# Side-chain swaps in a nanobody against RutC

The target was the 3-aminoacrylate deaminase RutC from Methylorubrum extorquens.

Target sequence: MPKTVVIPPGTGKPLAPYVPGTLADGVLYVSGTLPLDAEANVVHEGDAGAQTRHVLETIKGVVEAAGGSMDDVTFNHIFLKDWADYGAINAVYATYFPGEKPARYCIQCGLVKPTALVEIASVAHIGKPA

Starting nanobody, numbered sequentially along the chain: EVQLVESGGRLVRTGGSLRLSCAASGDTSNIYLLGWFRQAPGKEREVVAEITAKDGSTWHADFVKGRFTISRDNAKNTVYLQMNSLKPEDTAVYYCAAYEILDPFDFEMHWGQGTQVTVSS

Predicted structure:
């Protein structure tokens, strides 16, 4: 099954060997997304809610570039640096999935940027346009 | 319990302005985030704007930037959405929502009943 690379307009320099998303057989895999600007600098340092918003807006851009919407997201992998931020991360996260929720897990771990408080990787099932 | 009541939705013409209100009551001391969402016919509910309770920081979705402004009156425990330059695609039921955090693992999302905004050509 061939895969298609999905790169939204304005995507910044990658931090490592990855692409923003890959689409195969209608399934979109969005890379683990950190709260980075186009120069790979962490934004909103110290603010887990704002970082989560940045991350989810980035993921939304990838999903939309693949022809989908956040309603097509079926699974979220959530990585947080400190469980004390769980509430703030969830507060912002809930605003992106106000209807039926995707499956998910959330774990505490170290992230590859010291001031990144959250990272999310998403799976979406992209339907054909009407 | 936190209760939210929206008001102010009505029919307006394209290019018009409207202010929505959301009155919060009950124990609001643990609200982290308040926001406005909308749901157009046949569409999923989507976030429009948010305001953080502690410091008043705001965020607006790109599709409303420059046109809509969220604000809060702490004395009245009320959140507003000022809607300018209205377009037919802004037609939706608008919902107020509040995210309550008691501790990192104890949280609840509260919704209002919604207020209808209709923008005519």

All structures and outcomes came from computation, and none was measured by experiment.

Design 1. Swapping the binder's phenylalanine 105 to serine, in CDR3, lowered predicted affinity. The ring had rested against the target's Trp83 and Tyr86, and with serine the nanobody could not be placed reliably. A small polar group was probably no substitute on this aromatic patch. The starting nanobody remained the parent sequence.

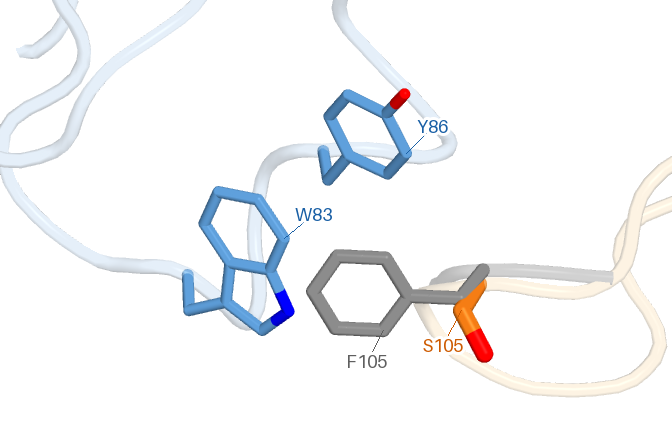
Phenylalanine 105 to serine, with the old side chain gray, the new one orange and the target's Trp83 and Tyr86 blue. Only one of the repeated predictions is pictured each time, with dashes for its possible hydrogen bonds; the text goes by what most predictions agree on, which may be fewer bonds.

Design 2. Changing leucine 33 to tyrosine in CDR1 gave a poorer predicted binder. Leucine had only grazed the target's Arg53, Ala91, Val92 and Thr95. Tyrosine yielded no dependable model of the complex, perhaps because its ring needed more room. Leucine stayed.

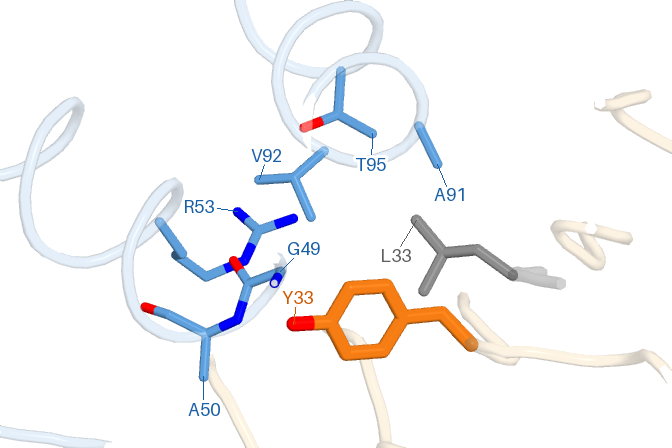
Leucine 33 to tyrosine, near the target's Arg53, Ala91, Val92 and Thr95.

Design 3. Tyrosine 99 to histidine, in CDR3, was inferior by the score and was dropped. Tyrosine had lain across Asn90, Ala91 and Ala94 on a target helix, whereas histidine left the binding mode uncertain. Its smaller, more polar ring may have covered the alanines less well.

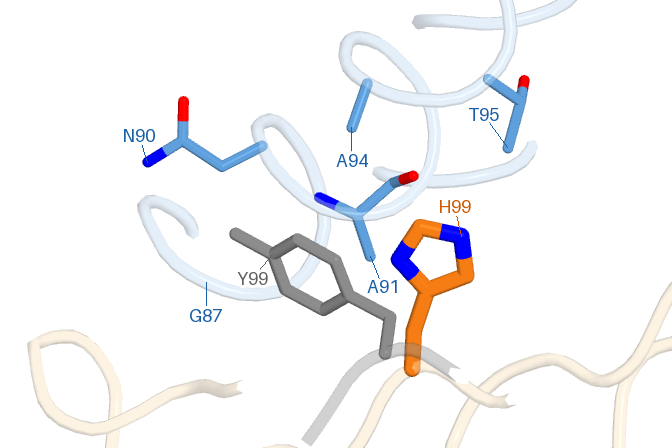
Tyrosine 99 to histidine, with the target's Asn90, Ala91 and Ala94.

Design 4. With tyrosine 99 to asparagine and methionine 109 to tyrosine, both in CDR3, predicted affinity fell. The pair removed the ring covering the target's Asn90, Ala91 and Ala94 and enlarged a side chain that had just brushed Ala94. No convincing complex emerged, and neither swap could be blamed alone. Both were discarded.

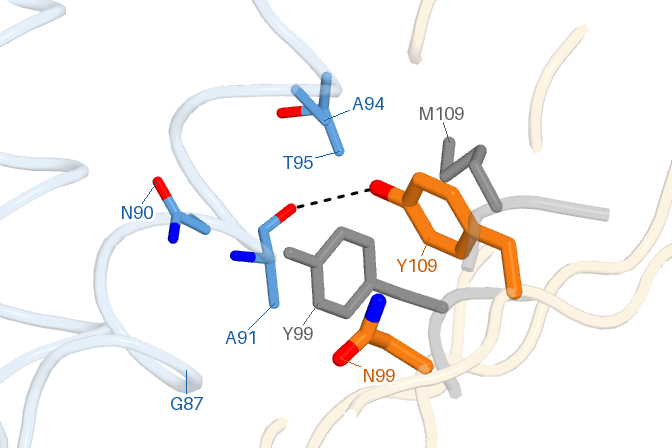
Tyrosine 99 to asparagine and methionine 109 to tyrosine, with the target's Asn90, Ala91 and Ala94.

Design 5. Glutamate 50 to aspartate, in CDR2, made a far better predicted binder. Glutamate had formed a salt bridge with the target's Arg53 while touching and hydrogen-bonding to Thr95. Aspartate, one methylene shorter, kept only the salt bridge. It may have presented the same charge with less crowding, which would outweigh a lost hydrogen bond. This became the parent sequence.

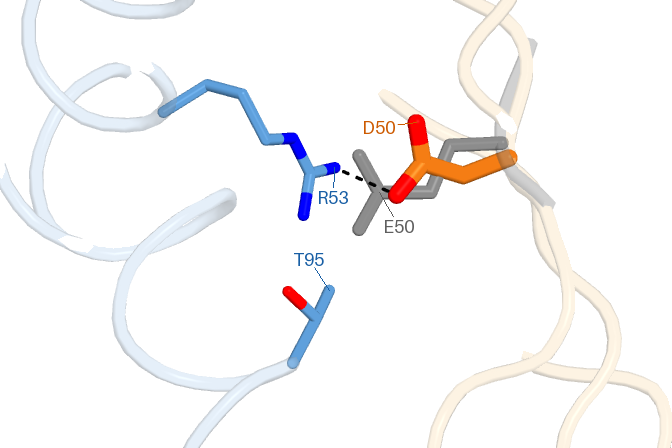
Glutamate 50 to aspartate, with the target's Arg53 and Thr95.

Design 6. After a swap of isoleucine 101 to arginine in CDR3, predicted affinity fell sharply. Isoleucine had sat against the target's Gly87, which arginine hardly reached, and the binder's Pro104 lost contact with target Ala84. Glycine leaves a helix's backbone exposed, a surface that probably suited a flexible, charged chain poorly. Isoleucine was retained.

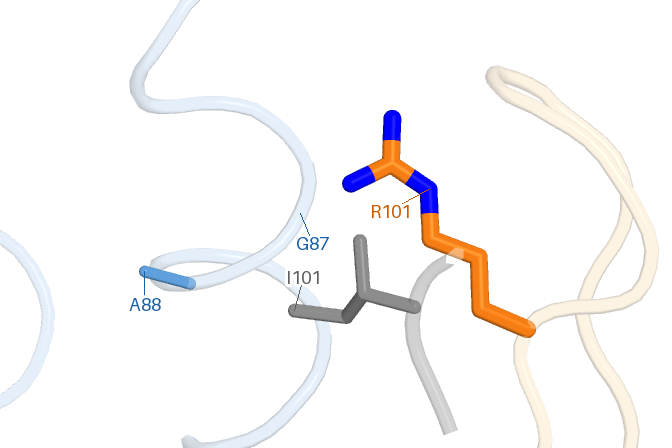
Isoleucine 101 to arginine, with the target's Gly87 and Ala88.

Design 7. Combining tyrosine 32 to isoleucine in CDR1 with phenylalanine 105 to methionine was inferior by the score. On the target, position 32 kept Ala91 but lost Ala88, while position 105 kept Tyr86 but lost Trp83. The binder's Arg45, Pro104 and Phe107 also lost contacts. Removing either ring could have been responsible, and neither swap was kept.

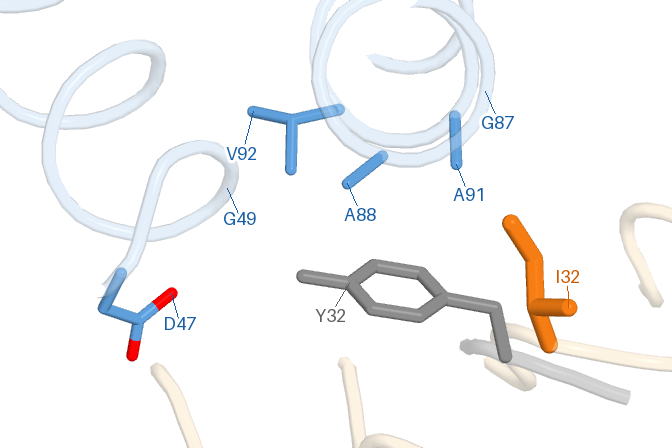
Tyrosine 32 to isoleucine, with the target's Ala88, Ala91 and their neighbors.

Design 8. Isoleucine 101 to tyrosine left predicted affinity about unchanged. Tyrosine covered the target's Gly87 as isoleucine had, suggesting that either bulky, uncharged side chain could serve. The binder's Pro104 shifted from target Ala84 to Tyr86, while binder Phe107 lost its contact with that tyrosine. The parent sequence kept isoleucine.

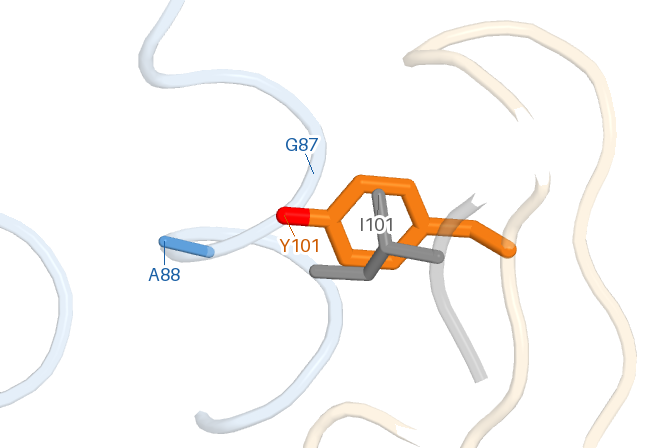
Isoleucine 101 to tyrosine, with the target's Gly87 and Ala88.

Design 9. Phenylalanine 105 to leucine produced a poorer predicted binder and was set aside. Leucine still met the target's Tyr86 but no longer reached Trp83. Hydrophobicity alone seemed insufficient, since spanning both target rings apparently took phenylalanine's longer, flatter side chain.

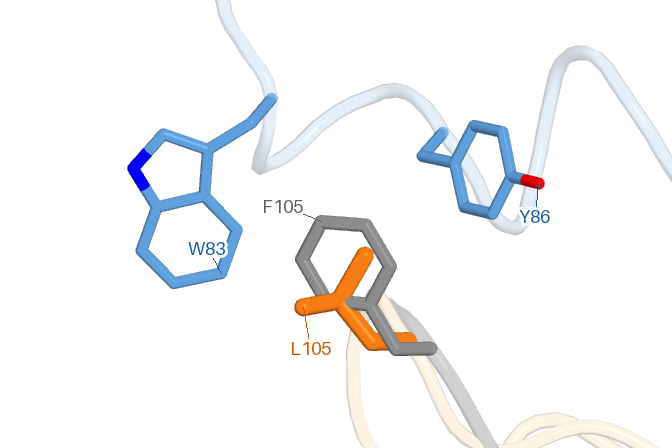
Phenylalanine 105 to leucine, with the target's Trp83 and Tyr86.

Design 10. Swapping tyrosine 32 to histidine reduced predicted affinity. Of the target's Ala88 and Ala91, histidine held only the first, and the binder's Pro104 and Phe107 lost their contacts with target Ala84 and Tyr86. The larger tyrosine ring was probably needed to span this helical turn, and it stayed.

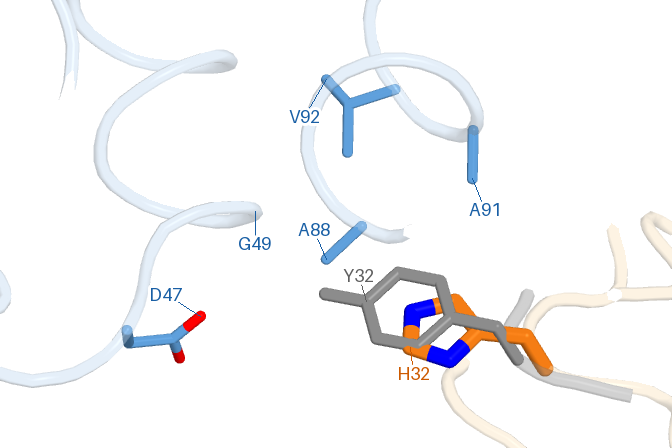
Tyrosine 32 to histidine, with the target's Ala88, Ala91 and Val92.

Design 11. Aspartate 50 to phenylalanine was far inferior by the score. It removed the charge that paired with the target's Arg53, and no trustworthy complex was predicted. Together with design 5, this suggested that the site favored a side chain both short and acidic. Aspartate remained.

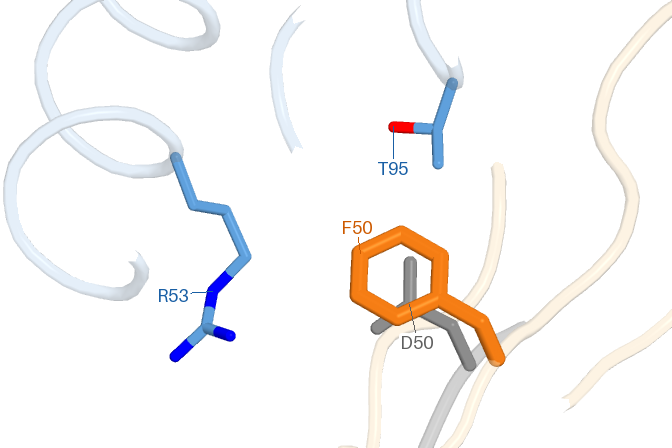
Aspartate 50 to phenylalanine, with the target's Arg53 and Thr95.

Design 12. With phenylalanine 107 to glutamate in CDR3, predicted affinity rose. Glutamate preserved the contact with the target's Tyr86 and also reached Asn90, forming a hydrogen bond that phenylalanine could not offer. The binder's Met109 settled against target Ala94, although binder Pro104 left Ala84. The added polar contact plausibly helped, and this design became the parent sequence.

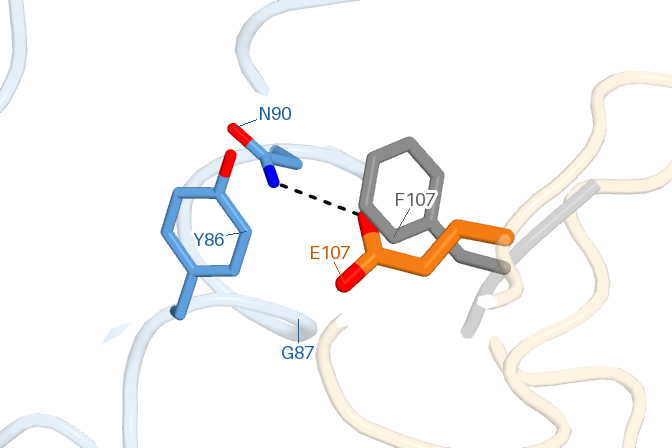
Phenylalanine 107 to glutamate, with the target's Tyr86, Gly87 and Asn90.

Design 13. Threonine 52 to isoleucine in CDR2, together with proline 104 to lysine in CDR3, was superior by the score. Neither position touched the target consistently, before or after. Elsewhere, the binder's Leu33 gained contact with target Val92 and Thr95, and binder Asp55 approached the similarly charged target Asp47. Direct contacts did not explain the gain, which may have reflected altered loop shape from either swap. Both entered the parent sequence.

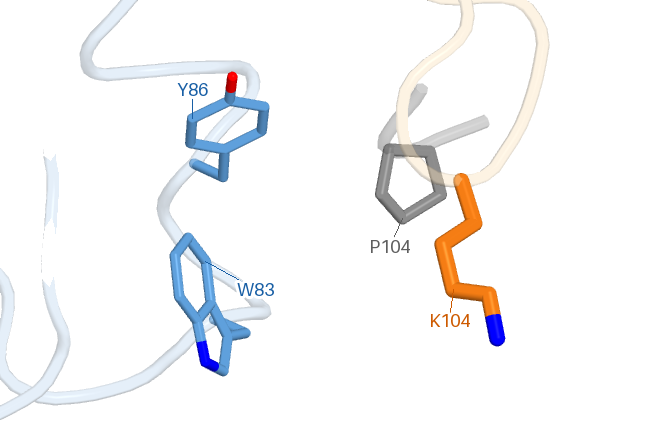
Proline 104 to lysine, with the target's Trp83 and Tyr86.

Design 14. Leucine 33 to valine gave a poorer predicted binder. Leucine had leaned on the target's Val92 and Thr95, but valine met Ala91 instead, and the binder's Lys104 picked up target Tyr86. Since tyrosine had also fared worse here, leucine's intermediate size seemed the closest fit, and it was kept.

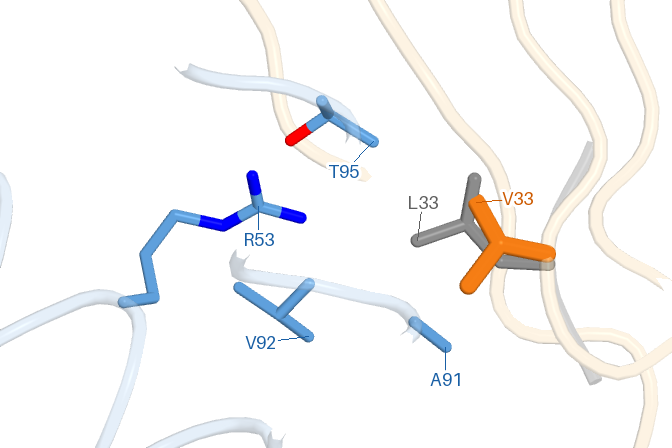
Leucine 33 to valine, with the target's Arg53, Ala91, Val92 and Thr95.

Design 15. Pairing tryptophan 59 to glutamate in CDR2 with phenylalanine 105 to isoleucine made predicted affinity fall steeply. Tryptophan had covered the target's Arg53 and Glu57, while glutamate touched only Arg53. Isoleucine had no consistent hold on target Trp83 or Tyr86. Either loss could have mattered, and a new contact between binder Leu33 and target Ala91 did not compensate. The pair was dropped.

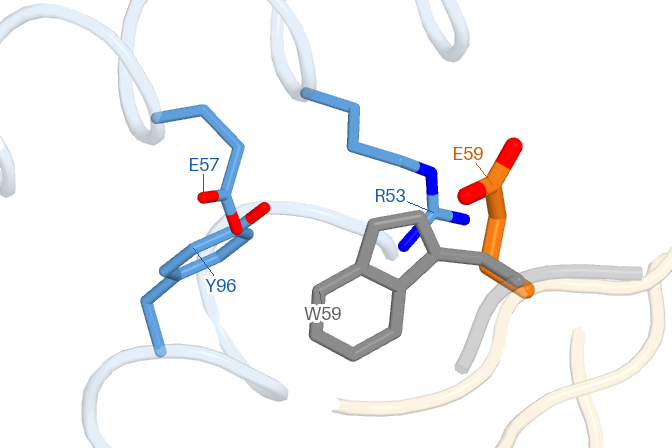
Tryptophan 59 to glutamate, with the target's Arg53, Glu57 and Tyr96.

Design 16. Tyrosine 99 to lysine plus phenylalanine 105 to tyrosine was greatly inferior by the score. The old rings had covered the target's Asn90, Ala91 and Ala94, and its Trp83 and Tyr86, respectively. The variant could not be positioned with confidence. Charge over the alanines or an added hydroxyl beside the aromatics may have interfered, and neither swap was carried forward.

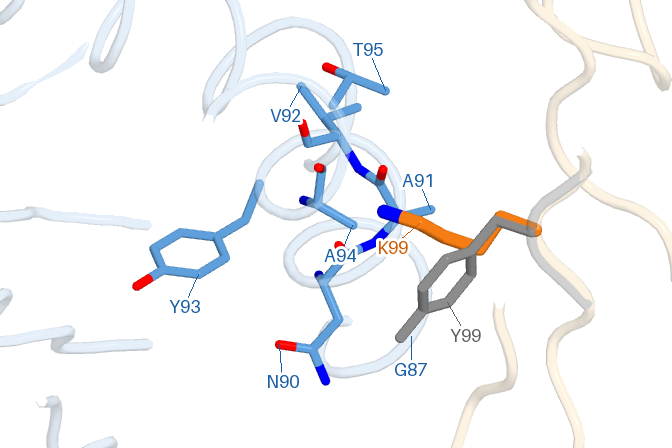
Tyrosine 99 to lysine, overlaid on the parent sequence's pose, with the target's Asn90, Ala91 and Ala94.

Design 17. Tyrosine 32 to glycine with tyrosine 99 to methionine made a far poorer predicted binder. Between them, the tyrosines had covered the target's Ala88, Asn90, Ala91 and Ala94, and without them no reliable complex appeared. Lost coverage of this helix was a likely cause, though each swap's share was unknown. The parent sequence stood.

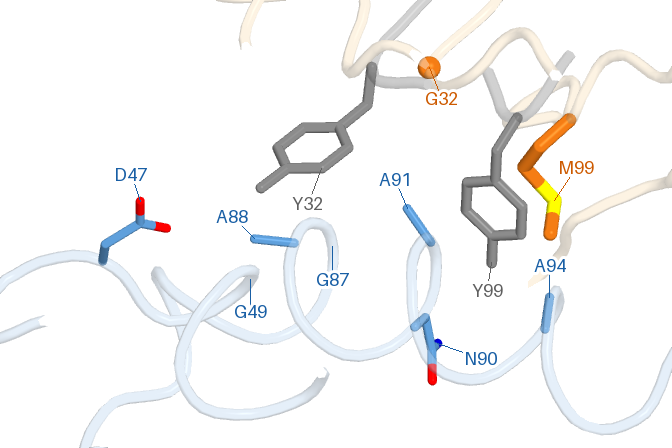
Tyrosine 32 to glycine and tyrosine 99 to methionine, with the target's Ala88, Asn90, Ala91 and Ala94.

Design 13 was the best overall, carrying Asp50, Ile52, Lys104 and Glu107. It was a far better predicted binder than the starting nanobody, and its interface was modelled with confidence.

Final sequence: EVQLVESGGRLVRTGGSLRLSCAASGDTSNIYLLGWFRQAPGKEREVVADIIAKDGSTWHADFVKGRFTISRDNAKNTVYLQMNSLKPEDTAVYYCAAYEILDKFDEEMHWGQGTQVTVSS

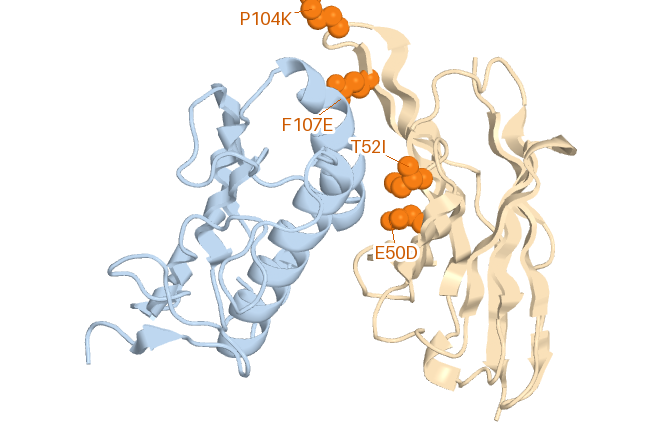
The final complex, with the target pale blue, the binder pale orange and side chains that differ from the start as orange spheres.

The predictions favored broad rings against RutC's helices: binder Tyr32 on target Ala88 and Ala91, binder Tyr99 on target Asn90, Ala91 and Ala94, and binder Phe105 across target Trp83 and Tyr86. Binder Trp59, over target Arg53 and Glu57, may belong with them, but was never changed alone. They also favored a short acid at binder position 50 facing target Arg53, glutamate at 107 hydrogen-bonding to target Asn90, leucine at 33, and a bulky, uncharged residue at 101. The binder's Ile52 and Lys104 were supported only as a pair.

In the binder, the predictions argued against smaller side chains at 32, 99 or 105, a larger or smaller one at 33, arginine at 101, and a bulky nonpolar residue in place of the acid at 50.